Engineer: A phenylalanine in a loop of the target lies against both the framework and the binding loops of our nanobody. The target is a bacterial YbaK/aminoacyl-tRNA synthetase-associated domain-containing protein.

Target sequence: MTRGEVEAWLKEKGIPFEVTEHEPVFTIEEMERLGLTKLGTVCKNLFLRDGKGTKHFLVVMREDRRADLKRLSAQLNASRLSFASAERLMKYLGLTQGAVTPLGILNDASHQVIVVLDKGLLGEKRLGIHPCENTATLWISCPDLLKVVELCGNPLIEENFD

Starting nanobody: DVQLVESGGGLVQPGGSLRLSCAASGRDSKINVLGWFRQAPGKEREFIGAIDLSDGTTYYALSEKGRFTISRDNSKNTLYLQMNSLRPEDTAVYYCAAMATLNLYVSEAVRYWGQGTLVTVSS

The two are predicted to dock like this:
Amino acid sequence: MTRGEVEAWLKEKGIPFEVTEHEPVFTIEEMERLGLTKLGTVCKNLFLRDGKGTKHFLVVMREDRRADLKRLSAQLNASRLSFASAERLMKYLGLTQGAVTPLGILNDASHQVIVVLDKGLLGEKRLGIHPCENTATLWISCPDLLKVVELCGNPLIEENFD
Amino acid sequence: DVQLVESGGGLVQPGGSLRLSCAASGRDSKINVLGWFRQAPGKEREFIGAIDLSDGTTYYALSEKGRFTISRDNSKNTLYLQMNSLRPEDTAVYYCAAMATLNLYVSEAVRYWGQGTLVTVSS
């Protein structure tokens, strides 16, 4: 899905959101320099695969956490997690470099990708995520993000990243 | 496995230019991006820019736009970073990196790091 298609889908489902347009960003520091972190809570988004490459995990976590893949493998009962390739990112989420987002599940036709949500984001009223491109930030509440996951039918796991 | 060896660091005056090289050897079919990071004393590693190996598309950190250029010599399997208009705040250890994809907060996604080359910008 394009950004326009993502926005149309959210509107069709009655899910409120706002959008801020900006230059391409690749780091949290860049988002801070653009003032985006003052508009809401920006998330880290990681696309991971297991050792066999048959399971994929889309992790949405607080920006002040650091991913520990060994710990996360144990928490998710998964073998040897690693970051998924650009080929897998396109195949399973329809996303390009720098645009990893939980909204990529709208492109997951088989609903195989497992969404892993940091419990530290529960209750956040304005989460900043990319609308399938890194030249915009879409602002959505955490409850509404969870509704998107439910409507898509993807598995959801809530985990502690503290 | 992939091995990355940086070279070309050194002392340069403010306003000067420097070209860094990264010789890549070995193979890993999961690698699709080569890039440059730097780490100033007391700070986290900072993304500078990257090149997508499949189509040659380059990506740059917003703060470095216009001063730094990434290029690649496929025949020598070498990644370059051309740095112009250098400032004292560019003083850092510069790292070559290989990764599967370019993610927001990319240092955790790096699969292979070089050992780094020191750049000092000082009069």

Analyst: Every complex here is a computed model, and every binding outcome is predicted from those models, with nothing measured. That phenylalanine is target Phe26, and at the start the binder's Phe47, Tyr59, Leu102 and Leu104 gather around it.

Engineer: Does phenylalanine in place of the binder's Leu104 compromise binding relative to the starting design?

Analyst: No, predicted binding about matches it. This CDR3 leucine rests against target Phe26, Thr27, Ile28 and Met31. The ring keeps Ile28 and Met31 but trades the others for His130, while binder Tyr59 loses touch with target Gln97. It looks like an even exchange, and the starting design remains the current lead.

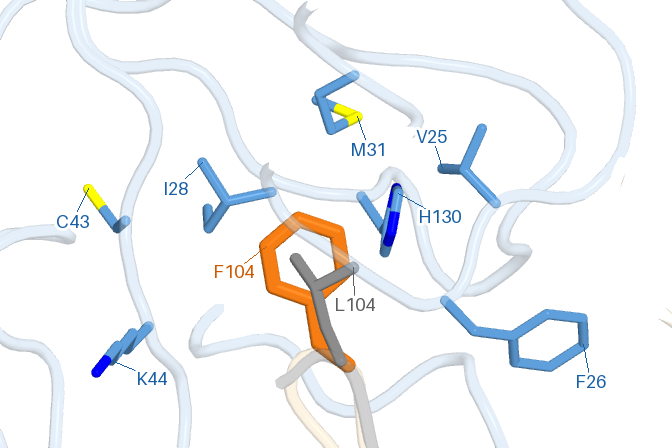
Phenylalanine (orange) in place of binder Leu104 (gray), with target residues including Phe26, Ile28, Met31 and His130 in blue. Here and below, any dashes link polar atoms that lie close in one sampled model; the text counts only contacts that most of the models share.

Engineer: Explain what tyrosine in place of Thr101 does to the nanobody's binding.

Analyst: It enhances predicted binding. The threonine, in CDR3, touches target Ser85 and Ala86. Tyrosine keeps Ala86, reaches Leu89 and Val100, and hydrogen bonds to the backbone of the target's Phe47. A ring that covers nonpolar surface and ends in a hydroxyl seems to outweigh the loss of a salt bridge between binder Glu46 and target Arg33. This design becomes the current lead.

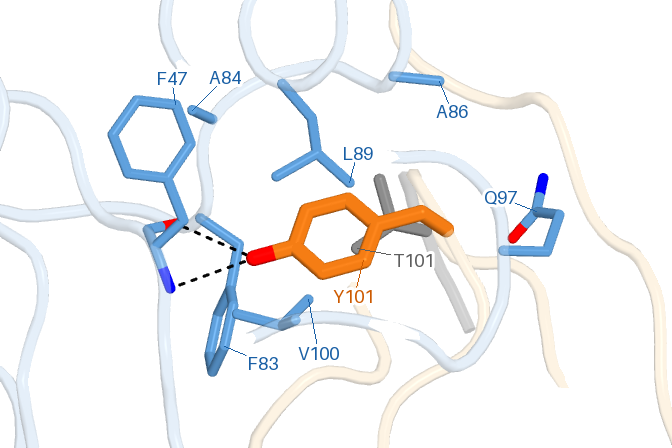
Tyrosine in place of binder Thr101, near target Phe47, Ala86, Leu89 and Val100.

Engineer: Determine whether the design with glutamate in place of Ala100 retains, exceeds or falls short of the current lead's binding.

Analyst: It falls far short in the prediction. This CDR3 alanine sits against target Ser85. The glutamate design has no reliable placement on the target, so I can only infer that a longer, charged side chain fits poorly.

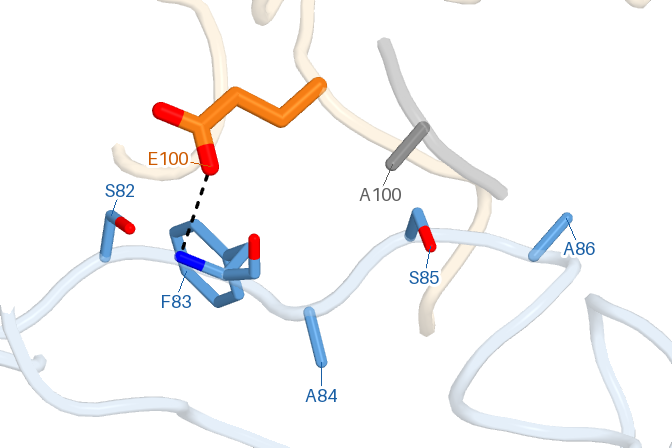
Glutamate in place of binder Ala100, beside the target stretch from Ser82 to Ala86.

Engineer: Would glutamine in place of Tyr59 make the binder better?

Analyst: Probably not; it looks worse in the model. Tyr59, in CDR2, lies against target Phe26 and Gln97, whereas glutamine touches only Phe26. The flexible amide may be a poor substitute for a broad aromatic face.

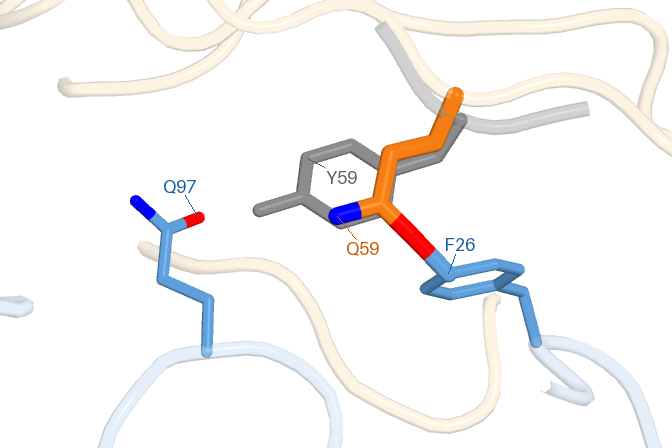
Glutamine in place of binder Tyr59, with target Phe26 and Gln97.

Engineer: Tell me whether methionine in place of Leu104 leaves the nanobody binding better or worse than the current lead.

Analyst: Neither; computed binding is about equal. In the current lead, the leucine contacts just target Phe26. Methionine adds Thr27, Met31 and His130, and binder Lys30 gains a hydrogen bond to target Ser82, all without evident benefit. As with phenylalanine, the position seems to tolerate another sizable nonpolar side chain. Leucine stays.

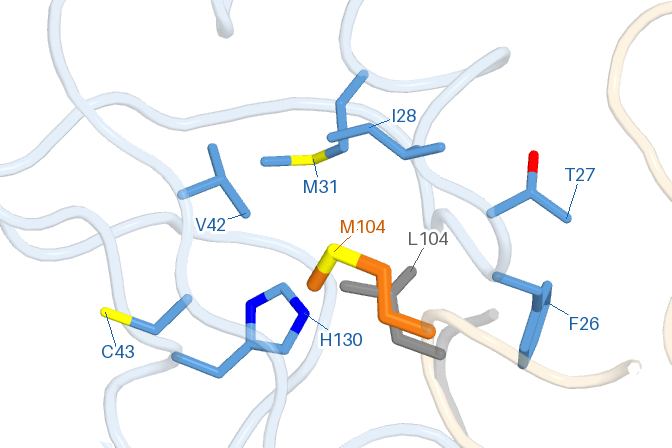
Methionine in place of binder Leu104, among target Phe26, Thr27, Met31 and His130.

Engineer: I'm tempted to drop the design with phenylalanine in place of Ala100. Would that mean missing a better binder?

Analyst: No, drop it; predicted binding declines. Alanine fits against target Ser85, but the model cannot place this variant with confidence. Since glutamate also does worse here, limited room is a plausible shared cause.

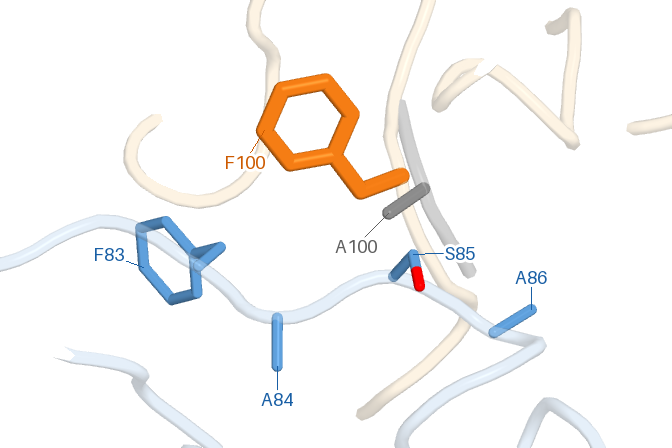
Phenylalanine in place of binder Ala100, near target Phe83, Ala84, Ser85 and Ala86.

Engineer: Does phenylalanine in place of the binder's Tyr105 compromise binding?

Analyst: Yes, it is predicted to. This CDR3 tyrosine contacts target Thr27, Ile28, Lys44 and Glu63. Phenylalanine leaves those for Phe26, keeping the existing backbone hydrogen bond to that residue. Elsewhere, binder Tyr101 loses its hydrogen bond and its contact with target Ala86, and binder Phe47 parts from target Phe26. New contacts, from binder Asn32 to target Gln97 and from Tyr101 to Phe26, apparently fail to compensate.

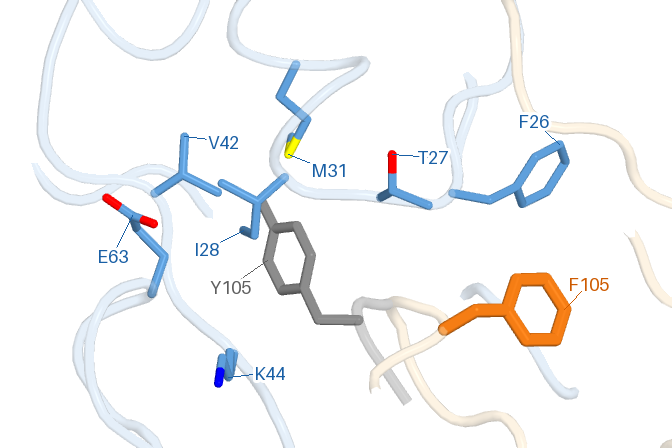
Phenylalanine in place of binder Tyr105, with target Phe26, Thr27, Ile28, Lys44 and Glu63.

Engineer: What does proline in place of Tyr59 do to the nanobody's binding?

Analyst: It impairs modelled binding. The ring that meets target Phe26 and Gln97 is gone, and no dependable arrangement of the complex emerges. Proline also restricts the backbone and lacks an amide hydrogen, which may add to the cost.

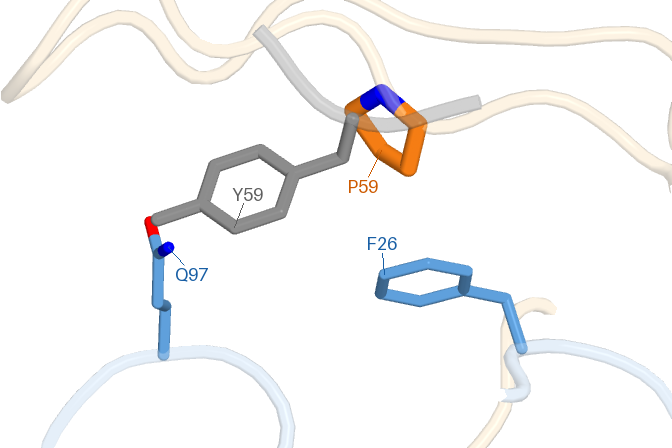
Proline in place of binder Tyr59, beside target Phe26 and Gln97.

Engineer: With arginine in place of Tyr59, does the binder match, exceed or fall short of the current lead?

Analyst: It is expected to fall short by a wide margin. The new contacts are too uncertain to describe. My inference is that a long, positively charged side chain is ill suited to the spot tyrosine fills against target Phe26 and Gln97.

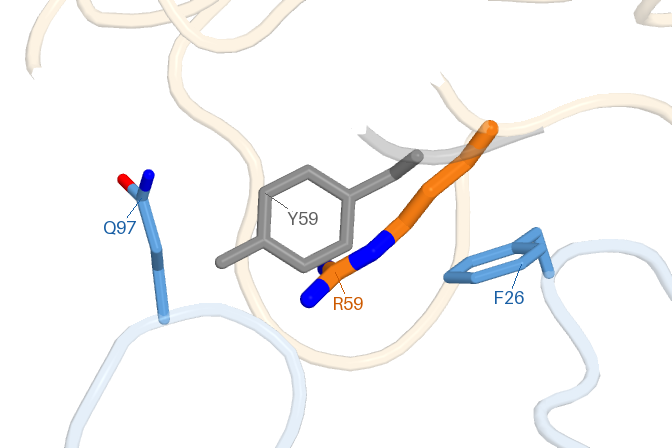
Arginine in place of binder Tyr59, near target Phe26 and Gln97.

Engineer: Would tryptophan in place of Leu102 improve the binder?

Analyst: Probably not; the prediction is worse. Both side chains at this CDR3 position lie against target Phe26 and Gln97, and the backbone keeps its hydrogen bonds to Gln97 and Gly98. Binder Tyr101 does lose contact with target Leu89, so the bulk may nudge its neighbor, but the local contacts don't explain the decline.

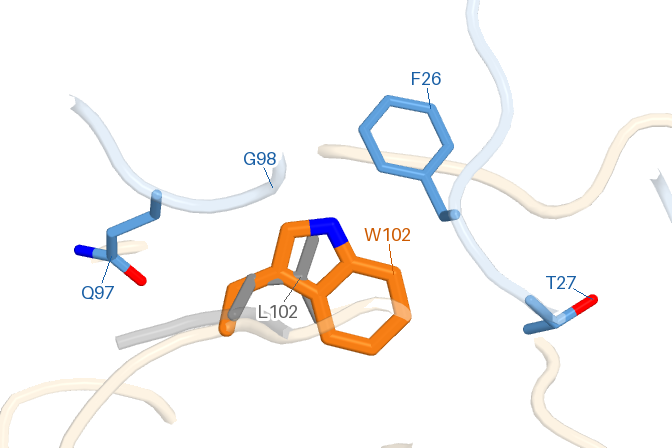
Tryptophan in place of binder Leu102, with target Phe26, Gln97 and Gly98.

Engineer: Is the nanobody better or worse off with alanine in place of Leu102?

Analyst: Far worse, by the prediction, and its position on the target is uncertain. Alanine could in principle make the same backbone hydrogen bonds, which suggests that leucine's side chain against target Phe26 and Gln97 matters. Taken with tryptophan, this points to a preference for medium size.

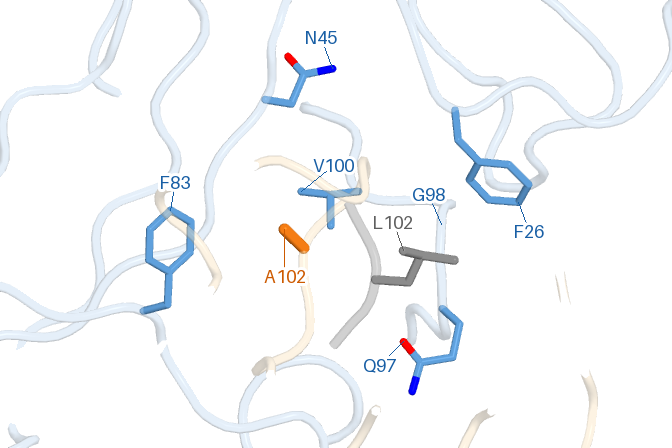
Alanine in place of binder Leu102, overlaid on the earlier design's pose, with target Phe26, Gln97 and Gly98.

Engineer: I'm inclined to leave out isoleucine in place of Tyr59. Would I miss a better binder?

Analyst: No, leave it out; computed binding weakens. Isoleucine still touches target Phe26 and Gln97, but the binder's framework Phe47 loses its contact with Phe26. Since glutamine, proline and arginine also fall short, tyrosine's flat ring may supply a fit that nonpolar character alone cannot.

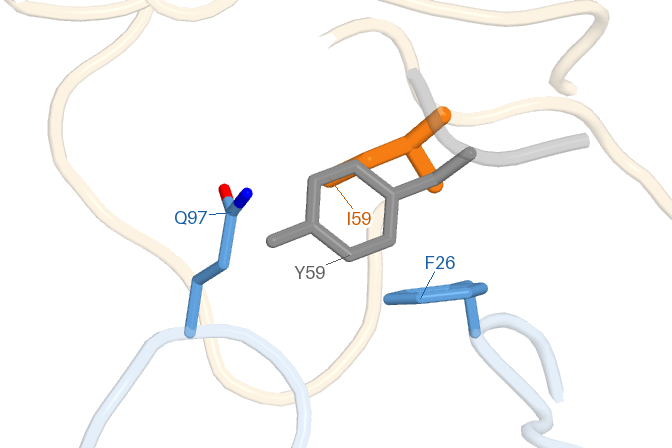
Isoleucine in place of binder Tyr59, next to target Phe26 and Gln97.

Engineer: Does alanine in place of the binder's Tyr105 compromise binding relative to the current lead?

Analyst: No, it's a predicted improvement. Alanine keeps the contact with target Lys44 while giving up Thr27, Ile28, Glu63 and the backbone hydrogen bond to Phe26. Binder Lys30 gains a hydrogen bond to target Ser82. These contacts don't readily explain the gain; perhaps removing the ring lets CDR3 settle in a way that removing only the hydroxyl does not. The current lead now carries Tyr101 and Ala105.

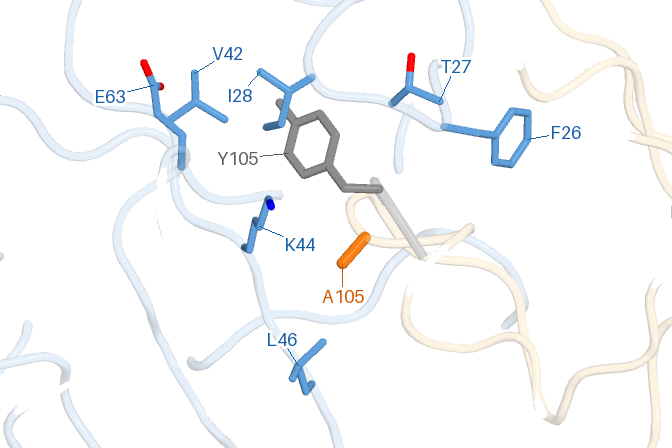
Alanine in place of binder Tyr105, near target Phe26, Ile28, Lys44 and Glu63.

Engineer: Explain how tryptophan in place of Asn103 affects the binder.

Analyst: It severely impairs predicted binding. This CDR3 asparagine hydrogen bonds to the backbone of target Asn45 and touches Val100. With tryptophan there is no trustworthy model of the contacts, though a large ring probably cannot fit where the small amide sits.

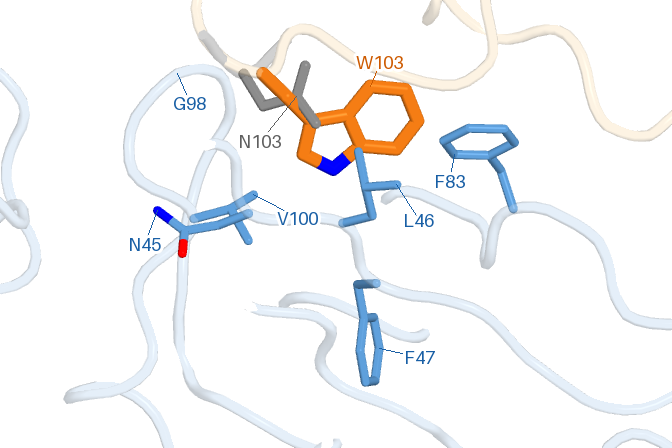
Tryptophan in place of binder Asn103, among target Asn45, Phe47, Phe83 and Val100.

Engineer: Determine whether aspartate in place of the binder's Lys30 retains, exceeds or falls short of the current lead's binding.

Analyst: It far exceeds it in the prediction. This CDR1 lysine hydrogen bonds to target Ser82, but in the starting design it lies near target Arg49, another positive charge. Aspartate forms a salt bridge with Arg49 and touches Ser85, so complementary charge is the likely reason. Binder Val106 also gains contact with target Phe26, although binder Arg111 now brings its own positive charge near Arg49. The mutation joins the current lead.

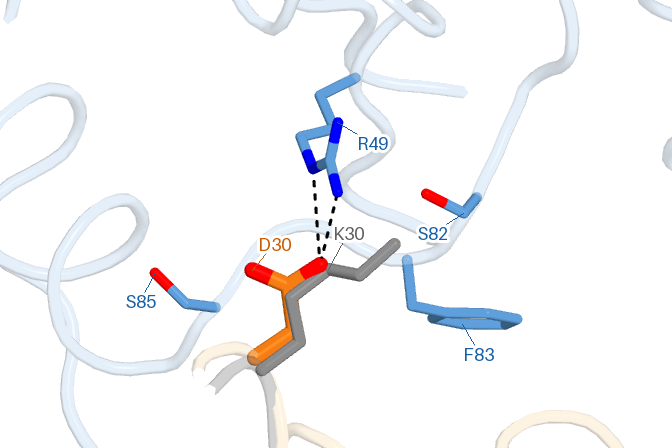
Aspartate in place of binder Lys30, with target Arg49, Ser82 and Ser85.

Engineer: Would serine in place of Val33 make the binder better?

Analyst: Probably not; modelled binding is worse. The CDR1 valine only grazes target Gln97. Serine hydrogen bonds to it, and binder Tyr101 gains contact with it too, but binder Tyr59 loses its own. The new bond may not repay that loss and the cost of taking polar groups out of water. Valine stays.

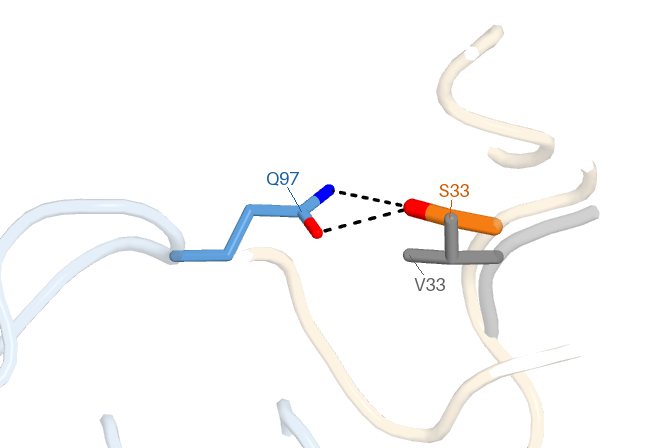
Serine in place of binder Val33, beside target Gln97.

Engineer: Which design comes out best overall?

Analyst: The one combining Asp30, Tyr101 and Ala105. It is predicted to bind far better than the start, and its interface is modelled with confidence.

Its sequence is: DVQLVESGGGLVQPGGSLRLSCAASGRDSDINVLGWFRQAPGKEREFIGAIDLSDGTTYYALSEKGRFTISRDNSKNTLYLQMNSLRPEDTAVYYCAAMAYLNLAVSEAVRYWGQGTLVTVSS

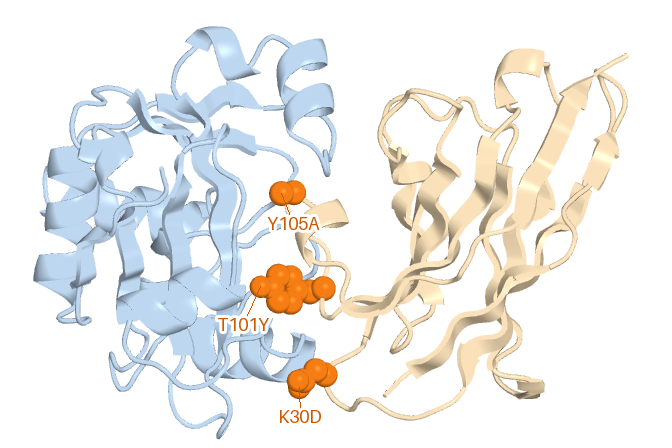
The whole final complex, with the target pale blue, the binder pale orange and the side chains that differ from the start as orange spheres.

Engineer: So what does this target want from a binder?

Analyst: The predictions favor covering target Phe26 and Gln97 with the binder's aromatic Tyr59 and medium-sized, nonpolar Leu102. They favor a negative charge at binder position 30, facing target Arg49, and tyrosine at 101, reaching target Leu89, Val100 and the backbone of Phe47. Binder Glu108 forms salt bridges with target Lys44 and Arg66 in the final model, though no mutation tests their worth.

Elsewhere in the binder, the predictions prefer alanine at 100 and 105, asparagine at 103 and valine at 33, while 104 accepts leucine, methionine or phenylalanine about equally. They argue against adding bulk at 100, 102 or 103, shrinking Leu102, replacing the ring at 59, and assuming that extra contacts or a new hydrogen bond will make a better design.